User: The target is a nucleotide-binding protein of the UspA family from Methanonatronarchaeia, and the sequence may be just one domain of it.
Target sequence: MKVLAPVRYPILEQGRRTLIKAKEIALENEAELVILYVNLFQDGDDIKKIELRREVERLIDGYPAQYIIKEGFLVEEVILDEIVRQNPDLVVLGKNQESKWKRLLKSLIKTEANRYFPNVEKYIKDRADTEIIVVD
The starting binder is a nanobody of 118 residues, numbered straight along the chain.
Starting binder sequence: QVQLVESGGGLVQAGGSLRLSCVVSGSSISINSAGWYRQAPGKQRELVAAISLVGETIYVDSVKGRFTISKDNAKKTVYLQMNSLKPEDTADYFCNLRLFGSEPSSVWGQGTQVTVSS

Modelled complex:
Amino acid sequence: MKVLAPVRYPILEQGRRTLIKAKEIALENEAELVILYVNLFQDGDDIKKIELRREVERLIDGYPAQYIIKEGFLVEEVILDEIVRQNPDLVVLGKNQESKWKRLLKSLIKTEANRYFPNVEKYIKDRADTEIIVVD
Amino acid sequence: QVQLVESGGGLVQAGGSLRLSCVVSGSSISINSAGWYRQAPGKQRELVAAISLVGETIYVDSVKGRFTISKDNAKKTVYLQMNSLKPEDTADYFCNLRLFGSEPSSVWGQGTQVTVSS
């Protein structure tokens, strides 16, 4: 079982709850945990990998995790790309993140833009295999 | 391998216009999202404009209302229309293309120089 949890820097309260929930699920299921750090190009990038990783490790009580840093200009697009790459069983999202992510998928289907992205097209067709857990 | 060919730079007087083009070629042709960046001498490269998978756009404040990013997926081209140019817009302009599901996850162009004279 693989759990994906995206996080933004700085880690605010909803990000904290997302990480803790992801760790709880991973611990309960003896799951692989993947932490996705989303950096936006427009925000300017001063993220110090060591400092960010220490903060996350503290929040998840040192639970073993794969740490991935990805850049983009929309959080929901970075999340979608990583879901397609990692093929996780479960993704933990904040409510605002989940709403934006669903809107992106709906727009891709409506505009047929997914036909330019075979992996996204396959995921949209098969997405019943990925569970989304929403944290307020 | 994906390659980016940038064009449209040059010398222009303040108040003028230029249109930059970034043509994408190679075996992987999915345009996920793209951005235009600029780098003035002695400064860090900075985002100017970006366009999403579905055509949503983002601009830095200094270019809002003057610059327009667009893309044409059929032509595999990303554009930056630059109007009302100012001397502070003088820089090397670079296209970055994010490649969905690929390694590397993004590719840079070689850049095109824009010089705005007063």
How does this design sit on the target?

Expert: All the poses here, and all the effects on binding, come from a structure prediction model; none has been measured in a laboratory. In the starting pose, the binder covers a mostly greasy patch built from the target's helices and nearby loops. Binder CDR3 does much of the work: F100 lies against the target's L80, V84, F117 and V120, R98 forms a salt bridge with D81, and E103 pairs with K70 and R85. The backbones of G101 and S102 hydrogen-bond to the target's D81 and R85. In CDR2, A50 rests on the target's F73, L53 on E77, L108 and F117, and V54 on S107 and L108, while E56 sits near a like charge, the target's E76. S33 in CDR1 touches F73, and framework residues Y37 and L47 reach F41.

User: Take I51->L, in CDR2. Which better describes this mutant, a stronger predicted binder than the running best or a weaker one?

Expert: Neither; it is predicted to bind equivalently, so the starting design remains the running best. I51 has no steady contact with the target, and neither does L51. The one gain is elsewhere, where the binder's R98 now touches the target's F73. Swapping one greasy side chain for another of the same size, away from the target, would be expected to change little.

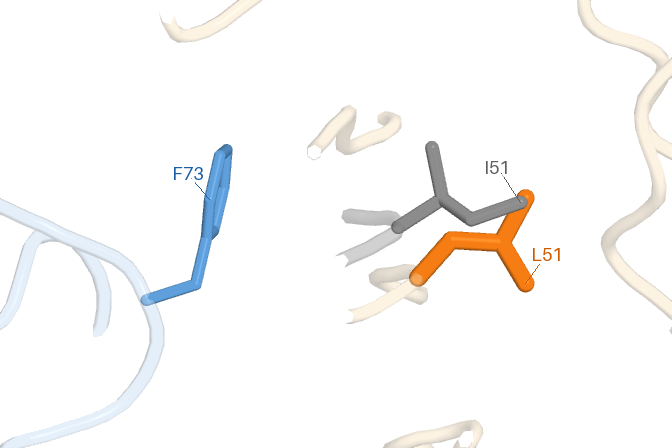
Close-up of I51->L with the target's F73; the old side chain is gray, the new one orange and the target's residue blue. Dashes in these pictures mark polar contacts in a single prediction; the description keeps to bonds found in a majority of the models.

User: Next, L99->H in CDR3. Does this mutant hold on to the target more tightly in the predictions?

Expert: Seemingly not; its predicted grip loosens, and the running best is unchanged. L99 only grazes the target's R85, and H99 can't be placed with confidence. The contacts therefore don't explain the loss. At most, one can infer that a polar ring suits this spot less well than a greasy chain.

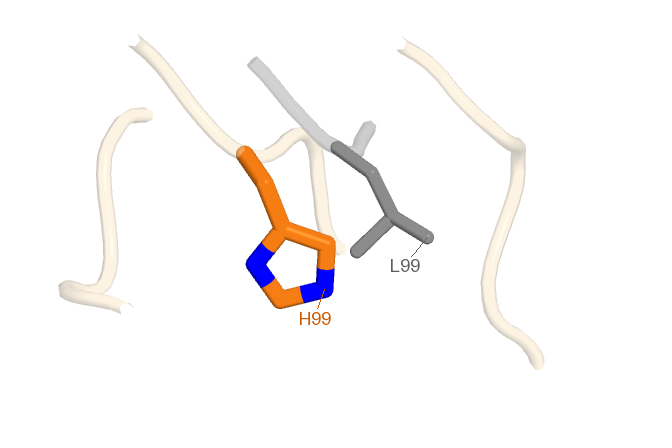
Close-up of L99->H, with no target residue close enough to be drawn.

User: Now I31->L in CDR1. Does this mutation raise predicted binding?

Expert: It does, and L31 is carried forward in the new running best. I31 has only a marginal contact with the target's F117. L31 instead packs against L108, V120 and Y123, a largely greasy part of the target's helices. The binder's L47 also gains F73, N73 gains F117 and A74 gains Y116, while F100 gives up L80, V84 and V120. A likely reason is that leucine's greasy side chain finds more nonpolar surface here than isoleucine's did.

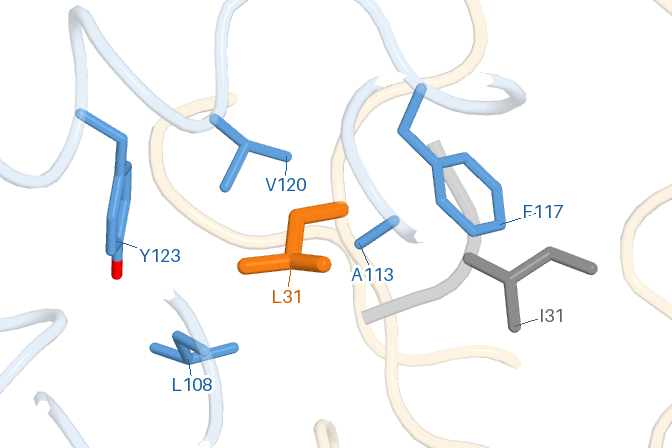
Close-up of I31->L, the old binder laid onto the new pose, with the target's L108, A113, F117, V120 and Y123.

User: On that background, G101->A in CDR3. Compared with the running best, is this mutant's predicted binding improved?

Expert: No, it is predicted to be on a par, so G101 stays. The hydrogen bond from the backbone at 101 to the target's D81 survives, and the added methyl group touches V84. Around it, the binder's S52 gains a hydrogen bond to E77, E56 touches L74 and F100 regains L80, but N32 and N73 both lose F117 and F100 loses E77. Gains and losses may simply offset each other.

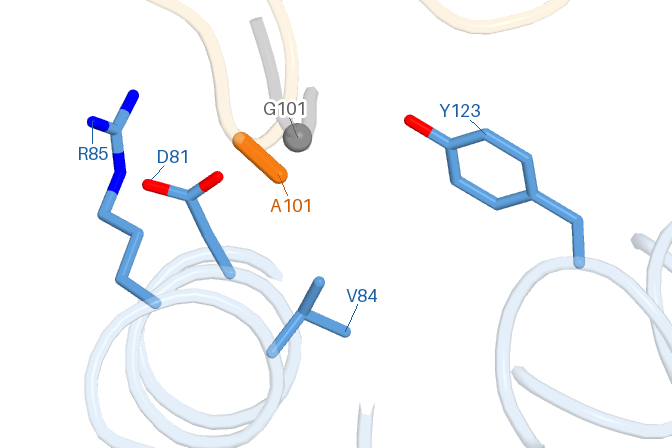
Close-up of G101->A with the target's D81, V84, R85 and Y123.

User: Then three CDR2 mutations together, S52->T + L53->I + E56->N. What happens to predicted binding in this mutant?

Expert: It likely goes up, and all three mutations join the running best. S52 touches only the target's L74, whereas T52 touches L74 and E77 and hydrogen-bonds to E77. I53 keeps every contact of L53: the backbone hydrogen bond to E77 and the packing on E77 and L108. N56 removes the negative charge that sat near the target's E76, and just brushes L74. N32 loses F117. The new contacts with E77 at position 52 are the clearest gain, but the trial can't say which of the three mutations matters.

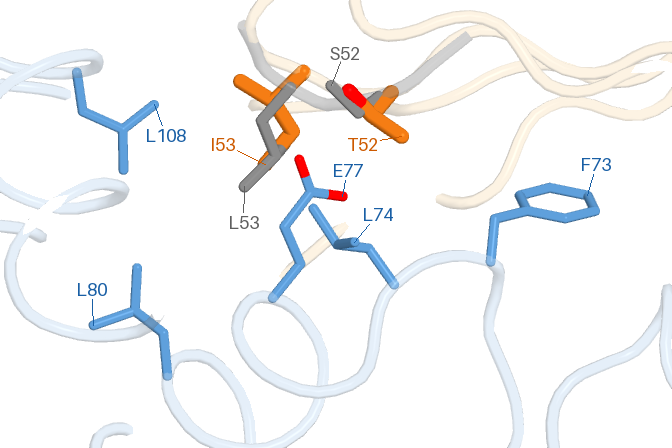
Close-up of S52->T and L53->I with the target's F73, L74, E77, L80 and L108.

User: Another triple, A50->V + N56->E in CDR2 and S102->V in CDR3. Is it better described as a stronger predicted binder than the running best, or a weaker one?

Expert: Neither; predicted binding is equivalent, and the running best stands. V50 still packs on the target's F73, as A50 did. E56 has no steady contact, where N56 had a slight one with L74. V102 keeps the hydrogen bond to R85, as expected when the binder's backbone makes it and not the side chain. Elsewhere S33 gains F73 and a hydrogen bond to E77, and Y37 gains F41, while L47 loses F41 and I58 loses Q42 and F73. Because the three came together, small opposing effects could be hidden.

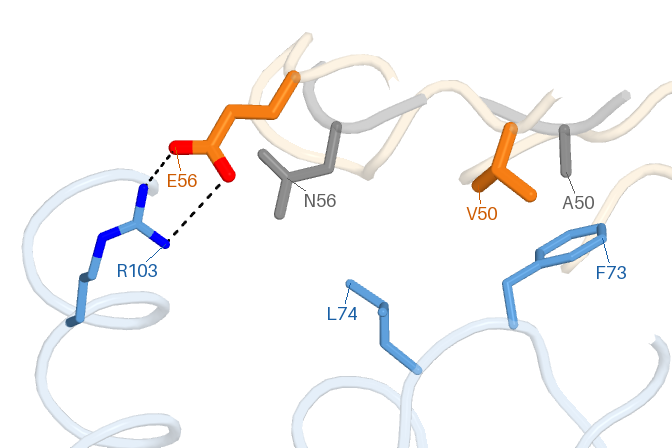
Close-up of A50->V and N56->E with the target's F73, L74 and R103.

User: R98->W in CDR3. Does this mutant grip the target more tightly in the predictions?

Expert: Seemingly not; its predicted grip loosens by a large margin, and R98 stays. In the running best, R98 lies on the target's F41 and F73 and hydrogen-bonds to the backbone of E71. W98 keeps all of that and adds G72, E77, V78 and D81. Nearby, S33 and Y37 gain contacts, while L47 loses F41 and F73 and I58 loses Q42. More contacts clearly don't guarantee a better prediction; the bulk of tryptophan may cost more than its contacts return.

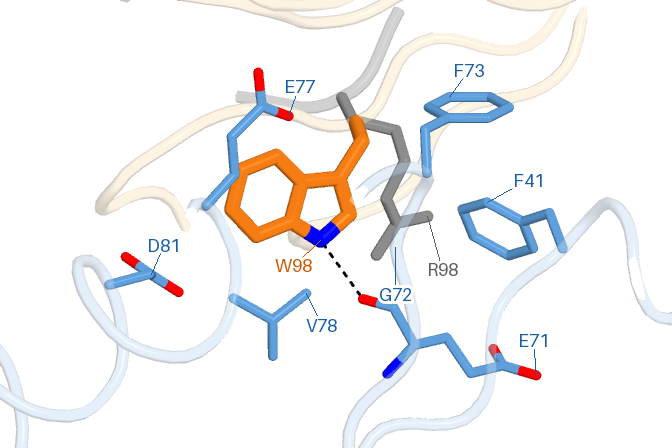
Close-up of R98->W with the target's F41, E71, G72, F73, E77, V78 and D81.

User: G101->H in CDR3. Does it raise predicted binding?

Expert: It doesn't; it lowers it, so G101 stays. H101 keeps the backbone hydrogen bond to the target's D81 and touches V84, just as A101 did in the earlier mutant. This time, though, the neighbouring S102 loses its backbone hydrogen bond to R85, and L47 loses F41. Histidine is much larger than glycine or alanine, and that size probably disturbs the loop.

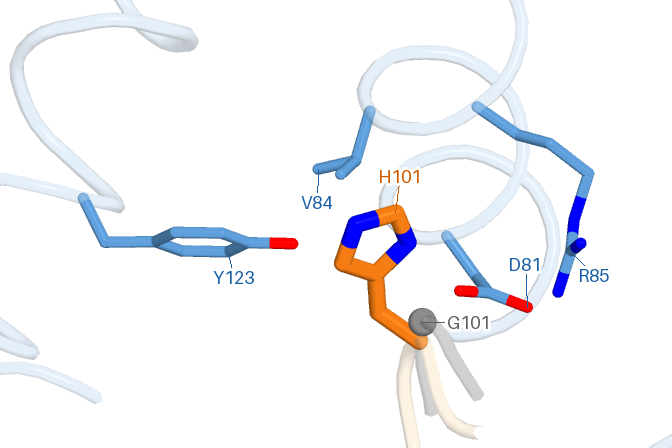
Close-up of G101->H with the target's D81, V84, R85 and Y123.

User: A50->F in CDR2. Compared with the running best, is predicted binding improved?

Expert: No, it is predicted to decline sharply, and A50 stays. A50 is a small residue resting on the target's F73. F50 has no reliable placement, so its contacts can't be read. The likely problem is size: a large ring has to fit where a methyl group sat.

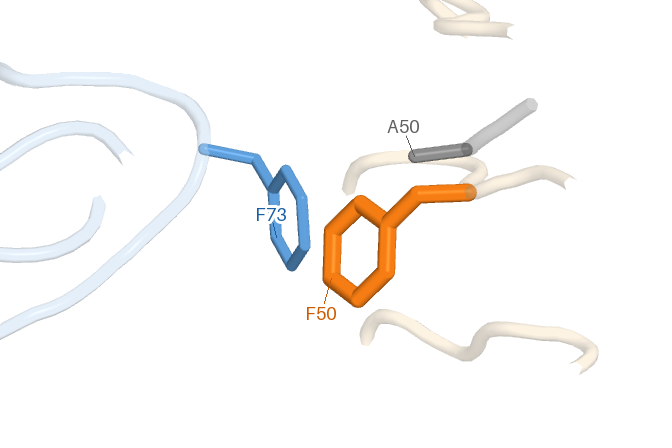
Close-up of A50->F with the target's F73.

User: A triple across all three loops, N32->R + V54->Y + F100->V. What happens to predicted binding?

Expert: It likely goes down, and by a lot; none of the three is kept. R32 improves on N32's faint touch of the target's F117, packing on it and hydrogen-bonding to the backbone of Y116. Y54 gives up V54's packing on L104, S107 and L108 for L74, R103 and a hydrogen bond to E76. V100 touches E77, L80, D81 and F117, where F100 had touched D81. S33 gains F73 and E77, but L31 loses V120, and I53 loses both its hydrogen bond and its packing on E77. Leaving the greasy L104 and L108 may hurt, but no single mutation can be blamed.

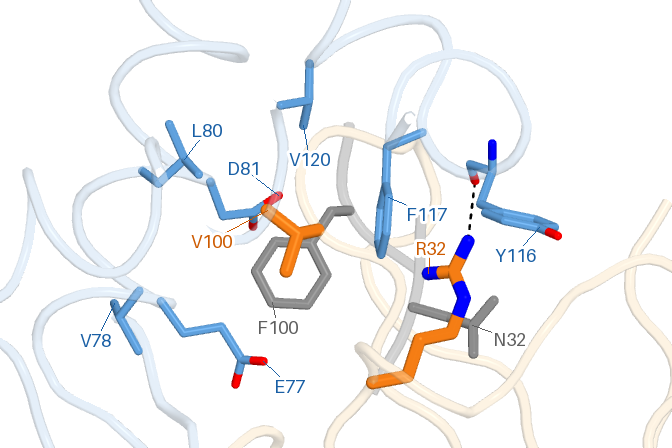
Close-up of N32->R and F100->V with the target's E77, V78, L80, D81, Y116, F117 and V120.

User: R98->Q in CDR3. Is this mutant a stronger predicted binder than the running best, or a weaker one?

Expert: A stronger one, by prediction, and Q98 enters the running best. On paper it loses contacts: R98 touched the target's F41 and F73 and hydrogen-bonded to the backbone of E71, while Q98 touches only F41. In exchange, T52 gains F73 and the backbone of V54 gains a hydrogen bond to E77, though L47 loses F41. A shorter, uncharged side chain may be easier to accommodate here, which also fits the poor showing of bulky tryptophan.

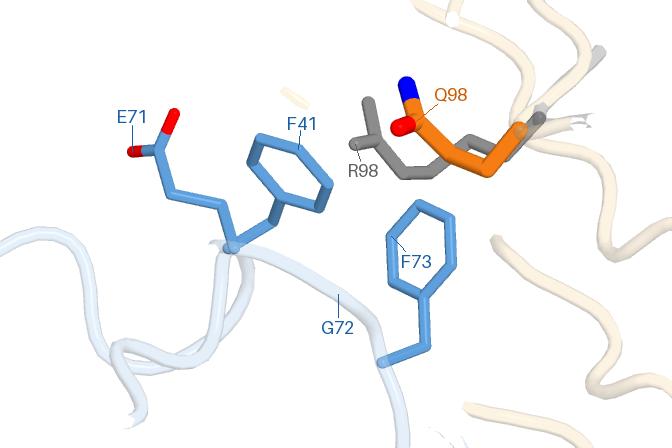
Close-up of R98->Q with the target's F41, E71, G72 and F73.

User: Now L31->I + I53->R + Q98->Y. Does this mutant hold on more tightly in the predictions?

Expert: Seemingly not; its predicted grip loosens greatly, and the running best is untouched. L31 had packed on the target's F117 and V120, I53 on E77 and L108 with a backbone hydrogen bond to E77, and Q98 on F41. None of the three replacements has a trustworthy position, so the contacts can't show which one does the damage.

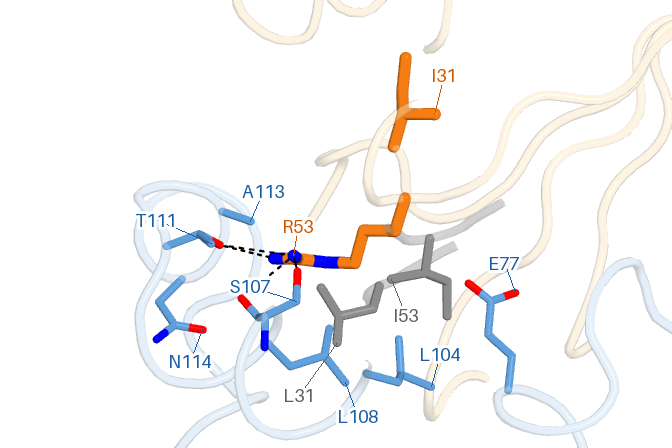
Close-up of L31->I and I53->R with the target's E77, L104, S107, L108, T111, A113 and N114.

User: I53->L alone, in CDR2. Does it raise predicted binding?

Expert: It doesn't; it lowers it, so I53 stays. L53 has the same listed contacts as I53: the backbone hydrogen bond to the target's E77, and packing on E77 and L108. The differences lie next door. T52 loses F73 and V54 loses its backbone hydrogen bond to E77, while L47 gains F41 and Q98 gains F73. The two side chains match in size and greasiness, so the contacts at 53 itself don't explain the preference.

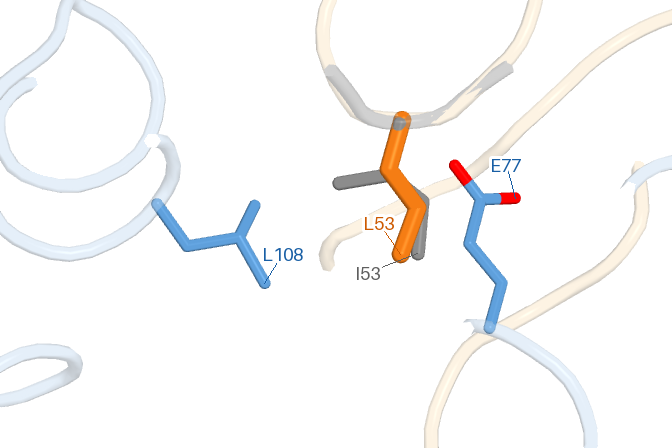
Close-up of I53->L with the target's E77 and L108.

User: G101->A again, this time on the current running best. Is predicted binding improved?

Expert: Yes, it is predicted to improve, and A101 is carried forward. As before, the backbone keeps its hydrogen bond to the target's D81 and the new methyl group packs on V84; T52 loses L74. The same mutation was flat on the earlier background, so its value seems to depend on the changes made since. A small greasy group against V84 is a plausible benefit.

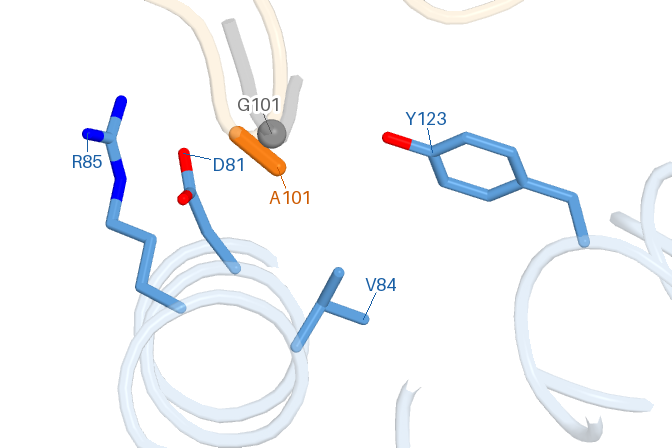
Close-up of G101->A on the later background, with the target's D81, V84, R85 and Y123.

User: G35->Y in CDR1. What happens to predicted binding?

Expert: It likely goes down, by a large margin, so G35 stays. G35 only grazes the target's F73, while Y35 packs on both F41 and F73. S30 gains A113 and T52 regains L74, but L47 and I58 lose Q42 and V54 loses S107. Glycine has no side chain, so a large ring here probably crowds its surroundings.

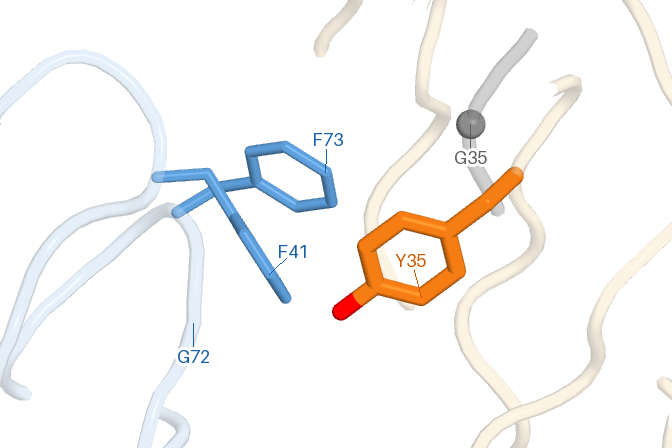
Close-up of G35->Y with the target's F41, G72 and F73.

User: Which design is the overall best, and how does it differ from the start?

Expert: The best is the running best with A101. It carries I31->L, S52->T, L53->I, E56->N, R98->Q and G101->A, and is predicted to bind far better than the starting design, with a confidently modelled interface.
Final binder sequence: QVQLVESGGGLVQAGGSLRLSCVVSGSSISLNSAGWYRQAPGKQRELVAAITIVGNTIYVDSVKGRFTISKDNAKKTVYLQMNSLKPEDTADYFCNLQLFASEPSSVWGQGTQVTVSS

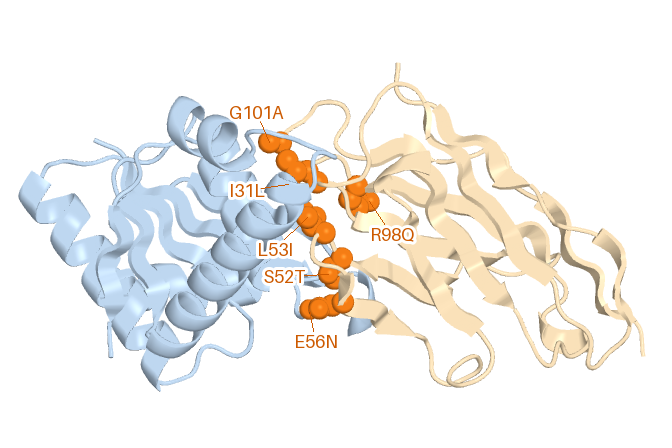
The whole final complex, target in pale blue and binder in pale orange, with the side chains that differ from the start as orange spheres.

User: What does this target want from a binder?

Expert: The predictions favor greasy side chains of the right size over the target's helices. Leucine at 31 meets F117 and V120, isoleucine at 53 meets L108, and valine at 54 covers L104 and L108. F100 fills the space among L80, V84 and Y123. Only 31 and 53 were tested alone; the alternatives at 54 and 100 failed in company.

Near the target's F41 and F73, they favor restraint. Position 50 should stay small: alanine works, valine is tolerated in a triple, and phenylalanine fares far worse. Position 35 should stay glycine rather than tyrosine. At 98, glutamine beats arginine, and tryptophan does badly despite its many contacts.

In CDR3, the backbone hydrogen bonds from 101 and 102 to the target's D81 and R85 are worth preserving, along with the salt bridge from E103 to R85. Alanine suits 101, though its benefit depends on background, and histidine doesn't. Leucine is preferred to histidine at 99. The parts played by T52 and N56 remain unresolved, since they were only changed in company.

What to avoid, then, is bulk in tight places and judging a mutation by its number of contacts.